User: The residue that catches my eye on this target is an exposed phenylalanine, in a helix stretch reading Gly-Phe-Leu-Asp-Phe-Phe. The target is an anti-sigma factor antagonist from the Terrabacteria group, and the binder is an antibody Fv. How do mutations in the binder change the fit?
Target: MEVIQSIVQNVNVVRLAGDLDGNTAPGVQAQIMTLTSPNVKMILDMSGVSFMSSAGLRMLLVMYRTIMSQSGKVVLVGLSEDIRDTMLMTGFLDFFTYLETLDDGLKTFSL
Starting binder, heavy chain (HC) then light chain (LC): VH: EVQLVESGGGLVQPGRSLKLSCLASGSTSHIYGMKWIRQAPGKGLEWVASISGSGSKTYYADTVKGRFTISRDNARNTLYLQMTSLRSEDTALYYCAAKYHNPDGQPGDFWGPGTVVTVSS VL: EIVLTQSPTTMAASPGEKVTLNCLASSSTFFITWYQQKSGASPKLWIYGTSKRASGVPNRFSGSGSGTSYSLAISSMEAEDVATYYCLHTDFDAKYTFGAGTKLELK

The two are predicted to dock like this:
Amino acid sequence: MEVIQSIVQNVNVVRLAGDLDGNTAPGVQAQIMTLTSPNVKMILDMSGVSFMSSAGLRMLLVMYRTIMSQSGKVVLVGLSEDIRDTMLMTGFLDFFTYLETLDDGLKTFSL
Amino acid sequence: EVQLVESGGGLVQPGRSLKLSCLASGSTSHIYGMKWIRQAPGKGLEWVASISGSGSKTYYADTVKGRFTISRDNARNTLYLQMTSLRSEDTALYYCAAKYHNPDGQPGDFWGPGTVVTVSS
Amino acid sequence: EIVLTQSPTTMAASPGEKVTLNCLASSSTFFITWYQQKSGASPKLWIYGTSKRASGVPNRFSGSGSGTSYSLAISSMEAEDVATYYCLHTDFDAKYTFGAGTKLELK
């Protein structure tokens, strides 16, 4: 599992690559939390994630809540069909803003 | 602009089987996960089973696991509930519900009017 | 397995009154969903993500809470708000649990 951060016009683009499960989620969460700050603008790019467990889903919710509690904004992009279905089935996708592509995510921030 | 219509309900004896169907019509391209929810007469809502948009993942309430099978035929826009070993406590109005997620991110769902299943000797 | 306890079981309110419906979870949760069901009709998604109104839900409705204690509030009761309201929990393994509902009546 890799966490690759870049900045596009003051938006933190965080790309995840690998499986998001009980073994990897704690490390991913720790890295993402170092990138949060008041009013953070974040795109979480999930295009490199082919598998997500319930532990991975829990990590996404905790990350979302932390960012929102600091008046930030986070957008999910690049969800595989299987991960999108999982998030819809649990109702957790109703909670998030998600879009198909990174370009669509950048447009959410007026870029 | 999605309509859901359930069918296949009826009066059956305990231990028998019944297959429910739910036909989706209208703008079905945004339908993803689908569910069966039931409501016994004068009682609250109870989740029964769920299926993913592709049909690859299924989930069941403990009260029906091993007896009920949820499935879908996306080519026919139809959701199914195969019920076996029916019990009197399965008597309820069975709702079909569909989750959709439009590009604007606003969540919603569509529900059918339900089909009645009565399990009685 | 989580249990959702809704209170009161039945409530009556006059037009213009503030209404608060409660949902208590047996263990800590991340969010609660609310459904409205009018007599003879199918349920409608009402509040999602604890506090977000579904499309078409009047702004007099609000949701709040955290941990084990959640609520649905109506700032000013209207006749069209007569319904049964259900809270819903979804766990990380896609198990769904409804509360038993609160029936809201016009006084």

Model: We can take them one at a time, numbering residues sequentially along each chain. Nothing here is measured in a lab: the structures, and the call on each mutation, come from a structure prediction model's own scoring of the interface. The site mixes greasy residues (Leu57, Leu61, Leu88, Met89, Phe92, Phe95) with acids (Glu81, Asp82, Asp85, Asp94) and arginines (Arg58, Arg65, Arg84). The starting design is the first "current lead", and each variant is compared with whichever lead holds at the time.

User: Start in CDR-L3. How does LC Asp93Thr/Ala94Gly compare with the current lead?

Model: LC Asp93 grazes the target's Ser54, and LC Ala94 grazes its Thr90. The variant is predicted to underperform the lead, which stays. Thr93 has no lasting contact, while Gly94 brushes the target's Met89 and Thr90. Such faint contacts explain little of the drop.

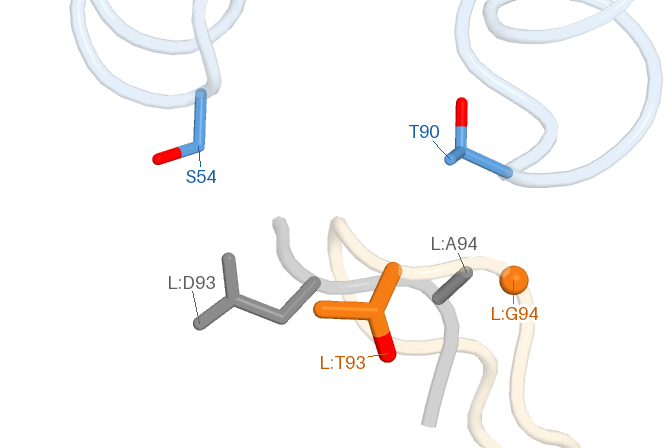
Close-up of LC Asp93Thr/Ala94Gly with the target's Ser54 and Thr90; old side chains are gray, new ones orange and target residues blue. Here and below, any dashes link polar atoms that lie close in one sampled model; the text follows the consensus of the predictions, so the two can differ.

User: In CDR-H3, does the binder attach better after HC His101Tyr?

Model: HC His101 rests against the target's Leu88 and Leu93. The prediction is about as before, so the lead is unchanged. Tyr101 keeps Leu88 but not Leu93. One aromatic ring replaces another, which may be why little changes.

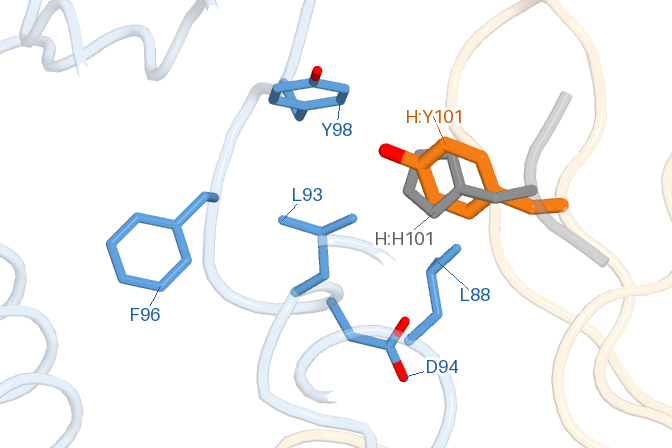
Close-up of HC His101Tyr with the target's Leu88, Leu93, Asp94, Phe96 and Tyr98.

User: What does HC Ile31Arg/Lys57Met do to binding strength?

Model: HC Ile31, in CDR-H1, has no lasting contact, and HC Lys57, in CDR-H2, hydrogen-bonds to the target's Thr86. Predicted binding strength increases, and this variant becomes the current lead. Arg31 only brushes the target's Arg84, Met57 lies against its Asp82, and HC Tyr32 lets go of its Leu88. These contacts don't explain the gain, and the pair can't be split.

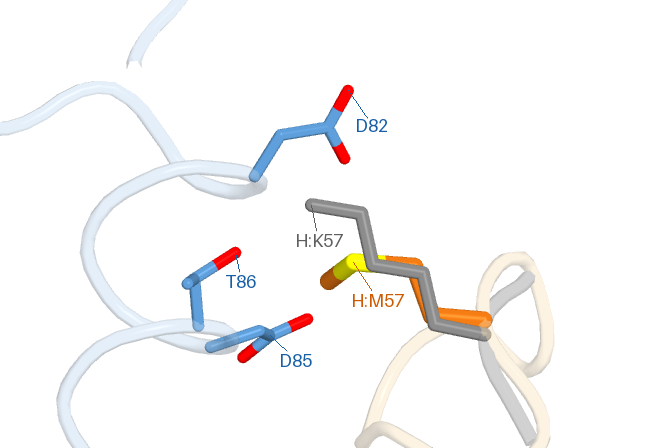
Close-up of HC Lys57Met with the target's Asp82, Asp85 and Thr86.

User: Does LC Phe31Arg/Thr90Lys make the association less stable?

Model: LC Phe31, in CDR-L1, sits against the target's Gly91, Phe92 and Phe95. LC Thr90, in CDR-L3, meets the target's own Thr90. Yes, the complex is predicted to be far less stable, and the lead stands. The model can't place either new side chain reliably. Swapping an aromatic ring for a positive charge beside two phenylalanines probably hurts, though the second lysine may contribute.

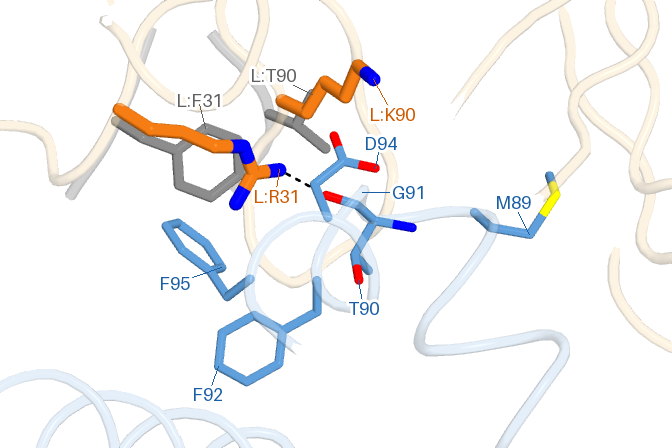
Close-up of LC Phe31Arg/Thr90Lys with the target's Met89, Thr90, Gly91, Phe92, Asp94 and Phe95.

User: Try HC His101Tyr again, now on the new lead. Does it raise, lower or preserve binding?

Model: HC His101 still touches the target's Leu88 and Leu93. This time the mutation is predicted to lower binding, so histidine stays. Tyr101 keeps Leu88 and hydrogen-bonds to both the side chain and the backbone of the target's Asp94. Those look like gains, so the contacts don't explain the loss.

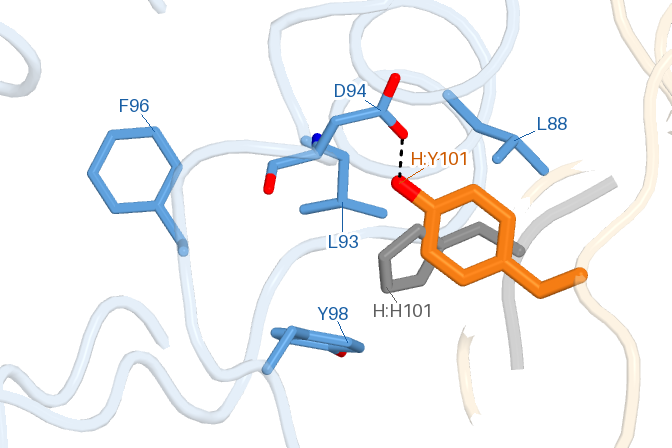
Close-up of HC His101Tyr on the second lead, with the target's Leu88, Leu93, Asp94, Phe96 and Tyr98.

User: Does HC Pro107Tyr/LC Asp91Asn damage binding?

Model: HC Pro107, in CDR-H3, lies against the target's Asp94, while LC Asp91, in CDR-L3, grazes its Thr90. It does: binding is predicted to suffer, and the lead is kept. Tyr107 still covers Asp94, Asn91 brushes Thr90 and Phe92 of the target, and LC Lys52 even gains a hydrogen bond to the backbone of Asp94. The contacts don't account for the drop; losing proline's stiffness is one possibility.

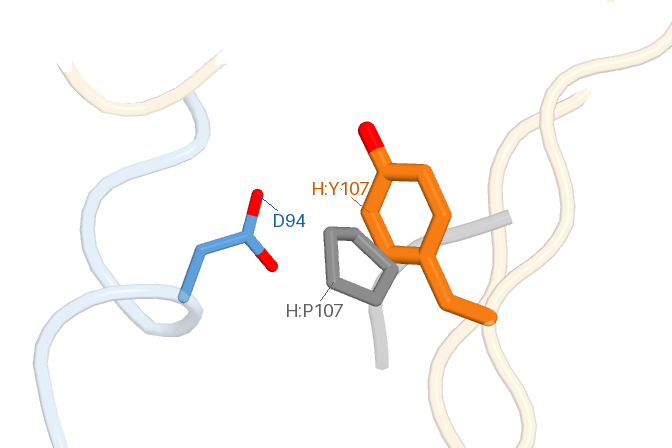
Close-up of HC Pro107Tyr with the target's Asp94.

User: How does HC Ser52Asn/LC Phe92Trp compare with the lead?

Model: HC Ser52, in CDR-H2, rests on the target's Asp85. LC Phe92, in CDR-L3, covers the target's Ser54, Leu57, Arg58 and Phe92. The variant is predicted to match the lead, which therefore stays. Asn52 only grazes the target's Asp82 and Met89. Trp92 hydrogen-bonds to the backbone of Met52 and spreads over Met52, Ser53, Ser54, Leu57, Thr86 and Met87, giving up Arg58 and Phe92. The larger ring seems to trade one set of neighbors for another.

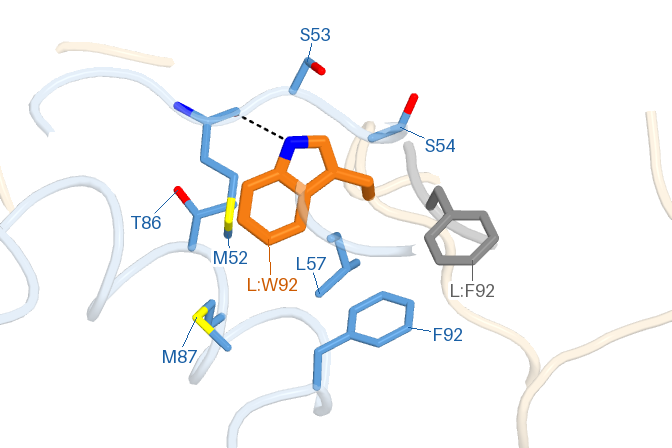
Close-up of LC Phe92Trp with the target's Met52, Ser53, Ser54, Leu57, Thr86, Met87 and Phe92.

User: Does the binder attach better after HC Met57Thr/LC Ala94Glu?

Model: HC Met57 lies against the target's Asp82, and LC Ala94 grazes its Thr90. About as before, by prediction; the lead doesn't move. Thr57 loses lasting contact, but Glu94 hydrogen-bonds to the target's Thr86 and lies along Thr86 and Thr90. Nearby, LC Asp93 gains a hydrogen bond to Ser54 and HC Lys35 reaches Met89, while LC Phe30 leaves Arg58. Gains and losses may cancel.

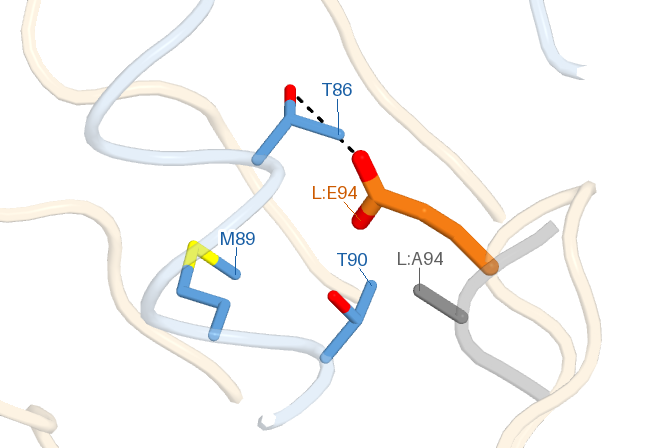
Close-up of LC Ala94Glu with the target's Thr86, Met89 and Thr90.

User: What is the impact of LC Phe92Glu on binding strength?

Model: LC Phe92 covers the target's Ser54, Leu57, Arg58 and Phe92. Predicted binding strength increases, and the variant becomes the current lead. Glu92 still touches Ser54, Leu57 and Phe92, and now forms a salt bridge with Arg58. Pairing opposite charges is the likely reason, and as the only mutation it earns the credit. Elsewhere, HC Lys99 gains a hydrogen bond to the backbone of the target's Leu88 and HC His101 one to that of Phe96, while LC Phe30 leaves Arg65.

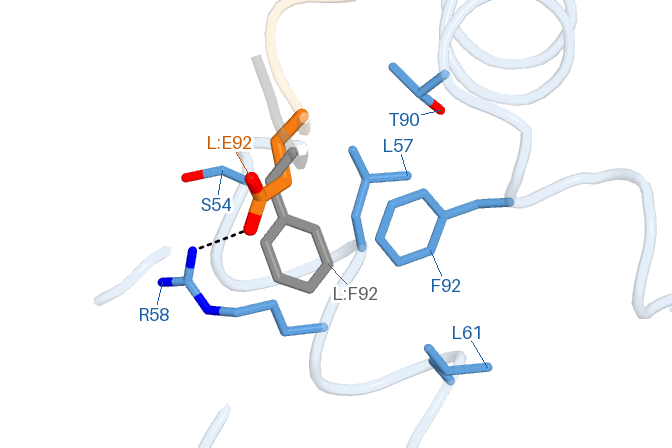
Close-up of LC Phe92Glu with the target's Ser54, Leu57, Arg58, Leu61, Thr90 and Phe92.

User: Does HC Ser52Ala/LC Phe31Thr make the association less stable?

Model: HC Ser52 rests on the target's Asp85, and LC Phe31 on its Gly91, Phe92 and Phe95. Yes, much less stable in the prediction, so the lead remains. Ala52 grazes Asp85 and Met89, and Thr31 keeps only Phe95. LC Phe30 swaps the target's Arg58 for Arg65, and HC His101 loses its bond to the Phe96 backbone. The small, polar threonine probably fills the greasy spot poorly, but the serine change isn't ruled out.

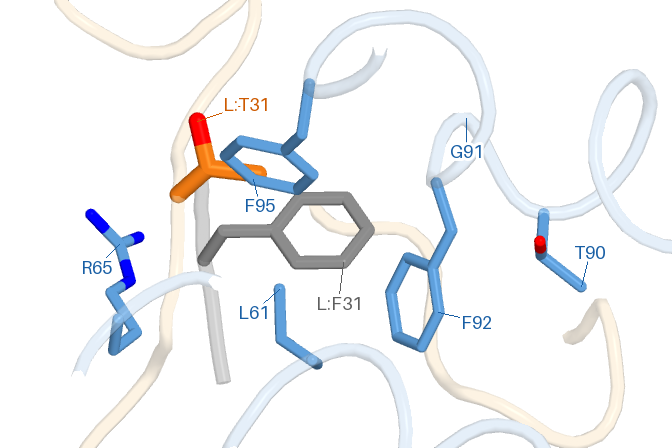
Close-up of LC Phe31Thr with the target's Leu61, Arg65, Thr90, Gly91, Phe92 and Phe95.

User: On this lead, does HC His101Tyr raise, lower or preserve binding?

Model: HC His101 now hydrogen-bonds to the backbone of the target's Leu93 and Phe96, and lies against Leu93 and Tyr98. The mutation is predicted to lower binding, so histidine is retained. Tyr101 touches Leu88 and Leu93 and hydrogen-bonds to Asp94. Losing both backbone hydrogen bonds may be the cost here.

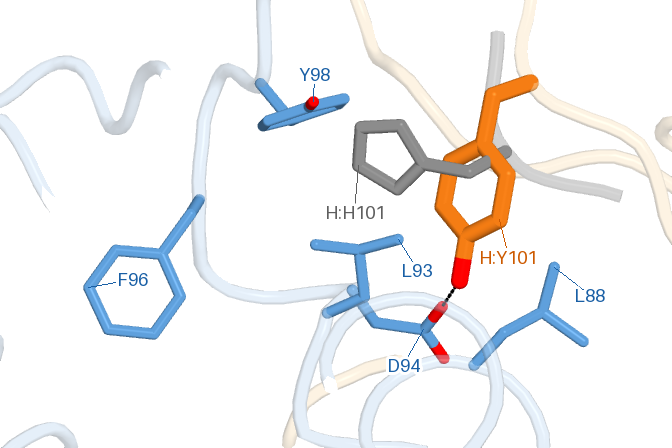
Close-up of HC His101Tyr on the third lead, with the target's Leu88, Leu93, Asp94, Phe96 and Tyr98.

User: And HC His101Phe, does that damage binding?

Model: The histidine starts from the same contacts. It does; binding is predicted to suffer, and the lead holds. Phe101 sits on the target's Leu88 and Leu93, and HC Lys99 loses its hydrogen bond to the Leu88 backbone. Phenylalanine's side chain can't hydrogen-bond as histidine's does, a plausible reason.

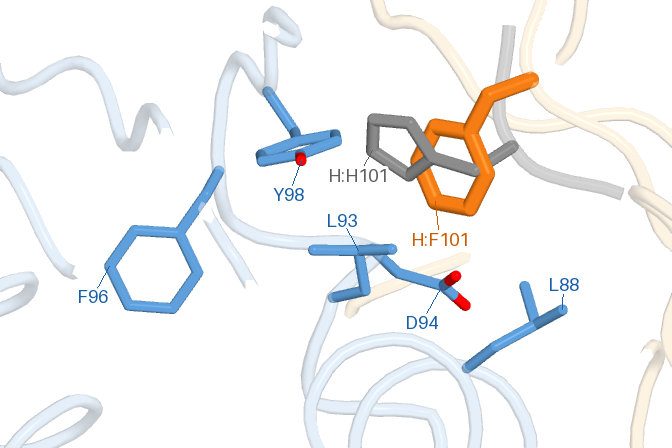
Close-up of HC His101Phe with the target's Leu88, Leu93, Asp94, Phe96 and Tyr98.

User: How does HC Arg31Lys/LC Phe31Gly compare with the lead?

Model: HC Arg31 grazes the target's Arg84, and LC Phe31 covers its Gly91, Phe92 and Phe95. The variant is predicted to underperform, so neither mutation is kept. Lys31 makes no lasting contact, and Gly31 only brushes Arg65 and Phe95. HC Lys99 loses its hold on the target's Leu88, and HC His101 gains Leu88 but loses the Phe96 backbone. LC Lys52 gains a hydrogen bond to the Asp94 backbone. Glycine has no side chain to cover the phenylalanines, which probably matters, though the lysine may share the blame.

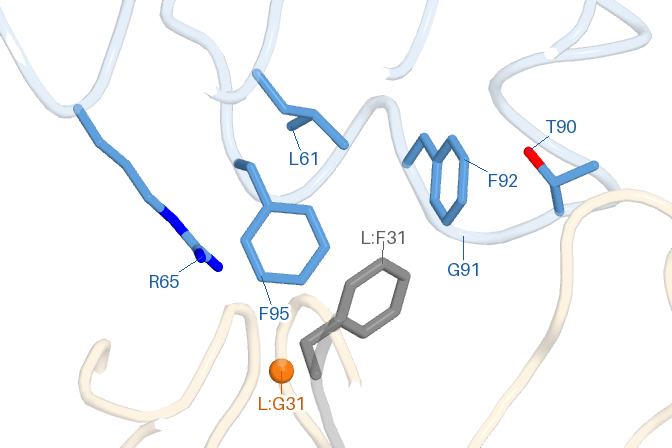
Close-up of LC Phe31Gly with the target's Leu61, Arg65, Thr90, Gly91, Phe92 and Phe95.

User: Does the binder attach better after HC Ser54Tyr/LC Glu92Asn?

Model: HC Ser54, in CDR-H2, grazes the target's Glu81 and Asp85. LC Glu92 touches Ser54, Leu57 and Phe92 and holds the salt bridge with Arg58. About as before, by prediction, and the lead stays. Tyr54 lies against Glu81; Asn92 keeps Ser54 and Leu57 but, being uncharged, loses the salt bridge. Perhaps the tyrosine compensates, or the salt bridge matters less than it appears.

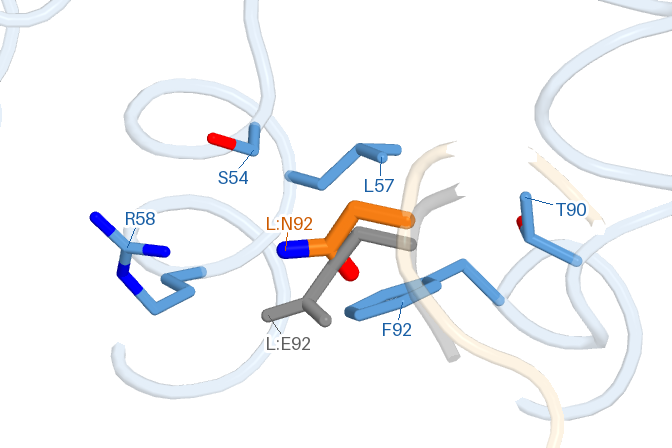
Close-up of LC Glu92Asn with the target's Ser54, Leu57, Arg58, Thr90 and Phe92.

User: What does HC Gly33Val/LC Tyr96Glu do to binding strength?

Model: HC Gly33, in CDR-H1, grazes the target's Leu88 and Met89. LC Tyr96, in CDR-L3, hydrogen-bonds to the backbone of Met89. Predicted binding strength increases, and this variant takes over as the current lead. Val33 lies against Asp85, Leu88 and Met89, while Glu96 merely brushes Met89. HC Ser56 gains a hydrogen bond to Asp82, LC Phe31 reaches Leu61, and HC Met57 leaves Asp85. Valine's added greasy surface is the likelier help, but the two mutations are not separated.

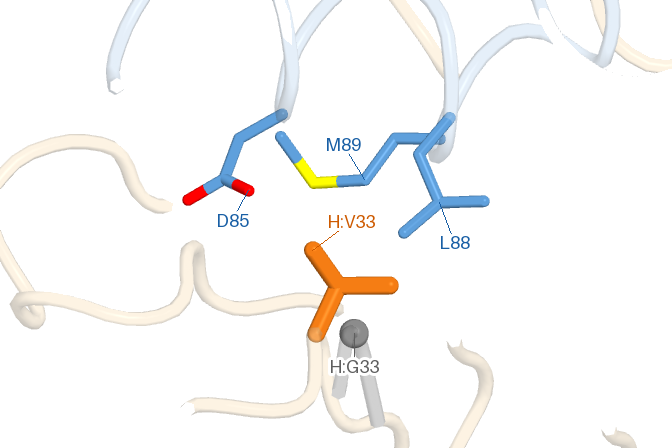
Close-up of HC Gly33Val with the target's Asp85, Leu88 and Met89.

User: Does HC Gly53Leu/His101Trp make the association less stable?

Model: HC Gly53, in CDR-H2, makes a backbone hydrogen bond to the target's Asp85. HC His101 bonds to the backbone of Leu93 and Phe96 and touches Leu93 and Tyr98. Yes, less stable by prediction; the lead is untouched. Leu53 keeps its backbone bond, and Trp101 keeps Leu93 and Tyr98 but loses both hydrogen bonds. HC Ser56 also loses Asp82. The lost hydrogen bonds may explain the drop, with leucine's part unknown.

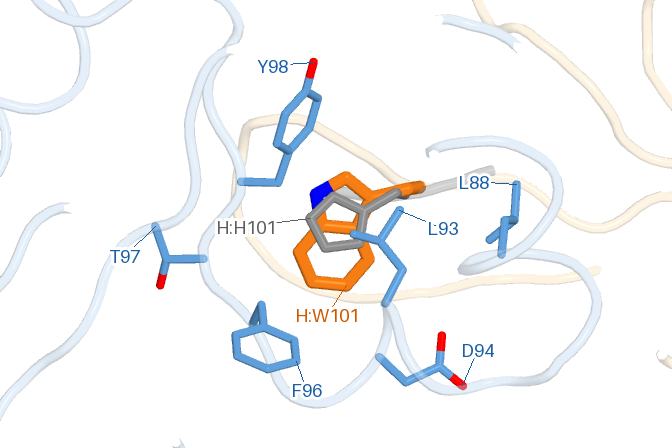
Close-up of HC His101Trp with the target's Leu88, Leu93, Asp94, Phe96, Thr97 and Tyr98.

User: Does HC Ser54Thr/Tyr100Lys raise, lower or preserve binding?

Model: HC Ser54 grazes the target's Glu81, Asp82 and Asp85, and HC Tyr100, in CDR-H3, grazes its Leu88. Binding is predicted to be preserved, and the lead stays as it is. Thr54 brushes Glu81 and Asp85, and Lys100 still brushes Leu88. HC Arg31 gains a backbone hydrogen bond to Arg84, though their like charges sit close. With such light contacts at both positions, little seems to be at stake.

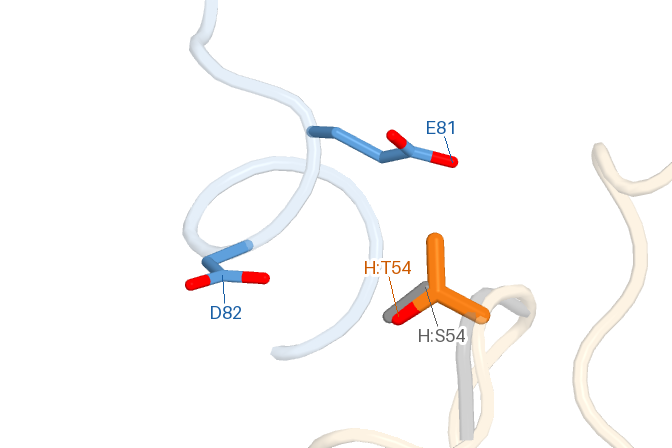
Close-up of HC Ser54Thr with the target's Glu81 and Asp82.

User: Does LC Phe31Leu/Thr90Ser damage binding?

Model: LC Phe31 covers the target's Leu61, Gly91, Phe92 and Phe95, and LC Thr90 meets its Thr90. It does; binding is predicted to suffer, and the lead survives. Leu31 keeps only Phe95, while Ser90 still meets Thr90. HC Lys99 loses its salt bridge with Asp94. HC His101 gives up the Phe96 backbone and Tyr98 for Leu88, and HC Pro103 settles on Tyr98 and Glu100. Leucine is greasy but smaller and not aromatic, which may be why it covers less.

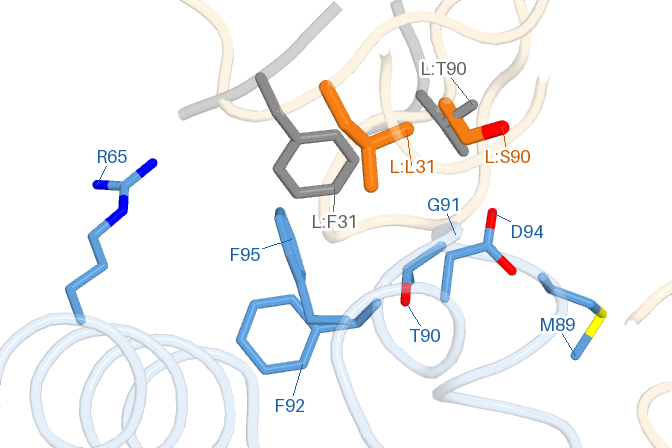
Close-up of LC Phe31Leu/Thr90Ser with the target's Arg65, Met89, Thr90, Gly91, Phe92, Asp94 and Phe95.

User: Which design comes out best overall?

Model: The lead carrying HC Ile31Arg, Gly33Val and Lys57Met with LC Phe92Glu and Tyr96Glu. It is predicted to bind far better than the start, and in its model HC Arg31 forms a salt bridge with the target's Glu81.
Best design, heavy chain then light chain: VH: EVQLVESGGGLVQPGRSLKLSCLASGSTSHRYVMKWIRQAPGKGLEWVASISGSGSMTYYADTVKGRFTISRDNARNTLYLQMTSLRSEDTALYYCAAKYHNPDGQPGDFWGPGTVVTVSS VL: EIVLTQSPTTMAASPGEKVTLNCLASSSTFFITWYQQKSGASPKLWIYGTSKRASGVPNRFSGSGSGTSYSLAISSMEAEDVATYYCLHTDEDAKETFGAGTKLELK

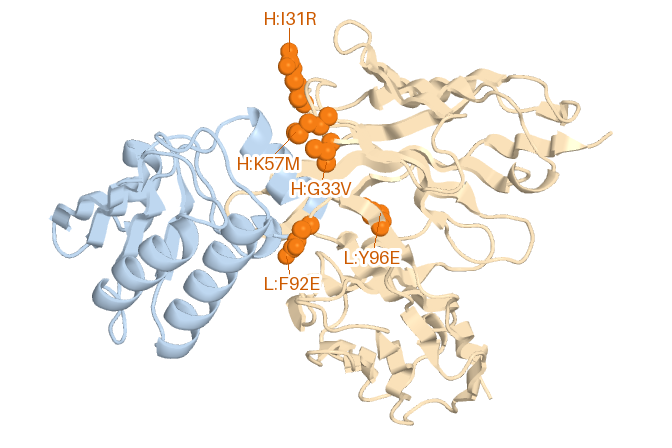
The whole final complex, target pale blue and binder pale orange, with the side chains that differ from the start as orange spheres.

User: So what does this target want from a binder?

Model: The predictions favor an aromatic ring at LC 31, against Leu61, Gly91, Phe92 and Phe95. Arginine, threonine, glycine and leucine all did worse there, though always alongside another mutation. They favor histidine at HC 101, where it can touch Leu93 and reach nearby backbone. Tyrosine matched it only in the starting design, phenylalanine lost alone, and tryptophan lost in a pair.

At LC 92, glutamate facing Arg58 beats phenylalanine on its own, but asparagine held level in a pair, so the charge may not be essential. A compact greasy residue at HC 33, against Leu88 and Met89, looks useful, although valine arrived together with LC Glu96. HC Arg31 and Met57 also came as a pair, so their shares are unknown. HC Lys99 suits Asp94 by charge, but no variant tests it. HC 54 appears tolerant.

What to avoid, on these predictions, is placing positive charge or a small side chain at LC 31, or giving up histidine at HC 101 for a bigger ring. HC Pro107 also seems worth keeping, with the caveat that its replacement was tried only in a pair. Whether any of these designs really binds remains unknown.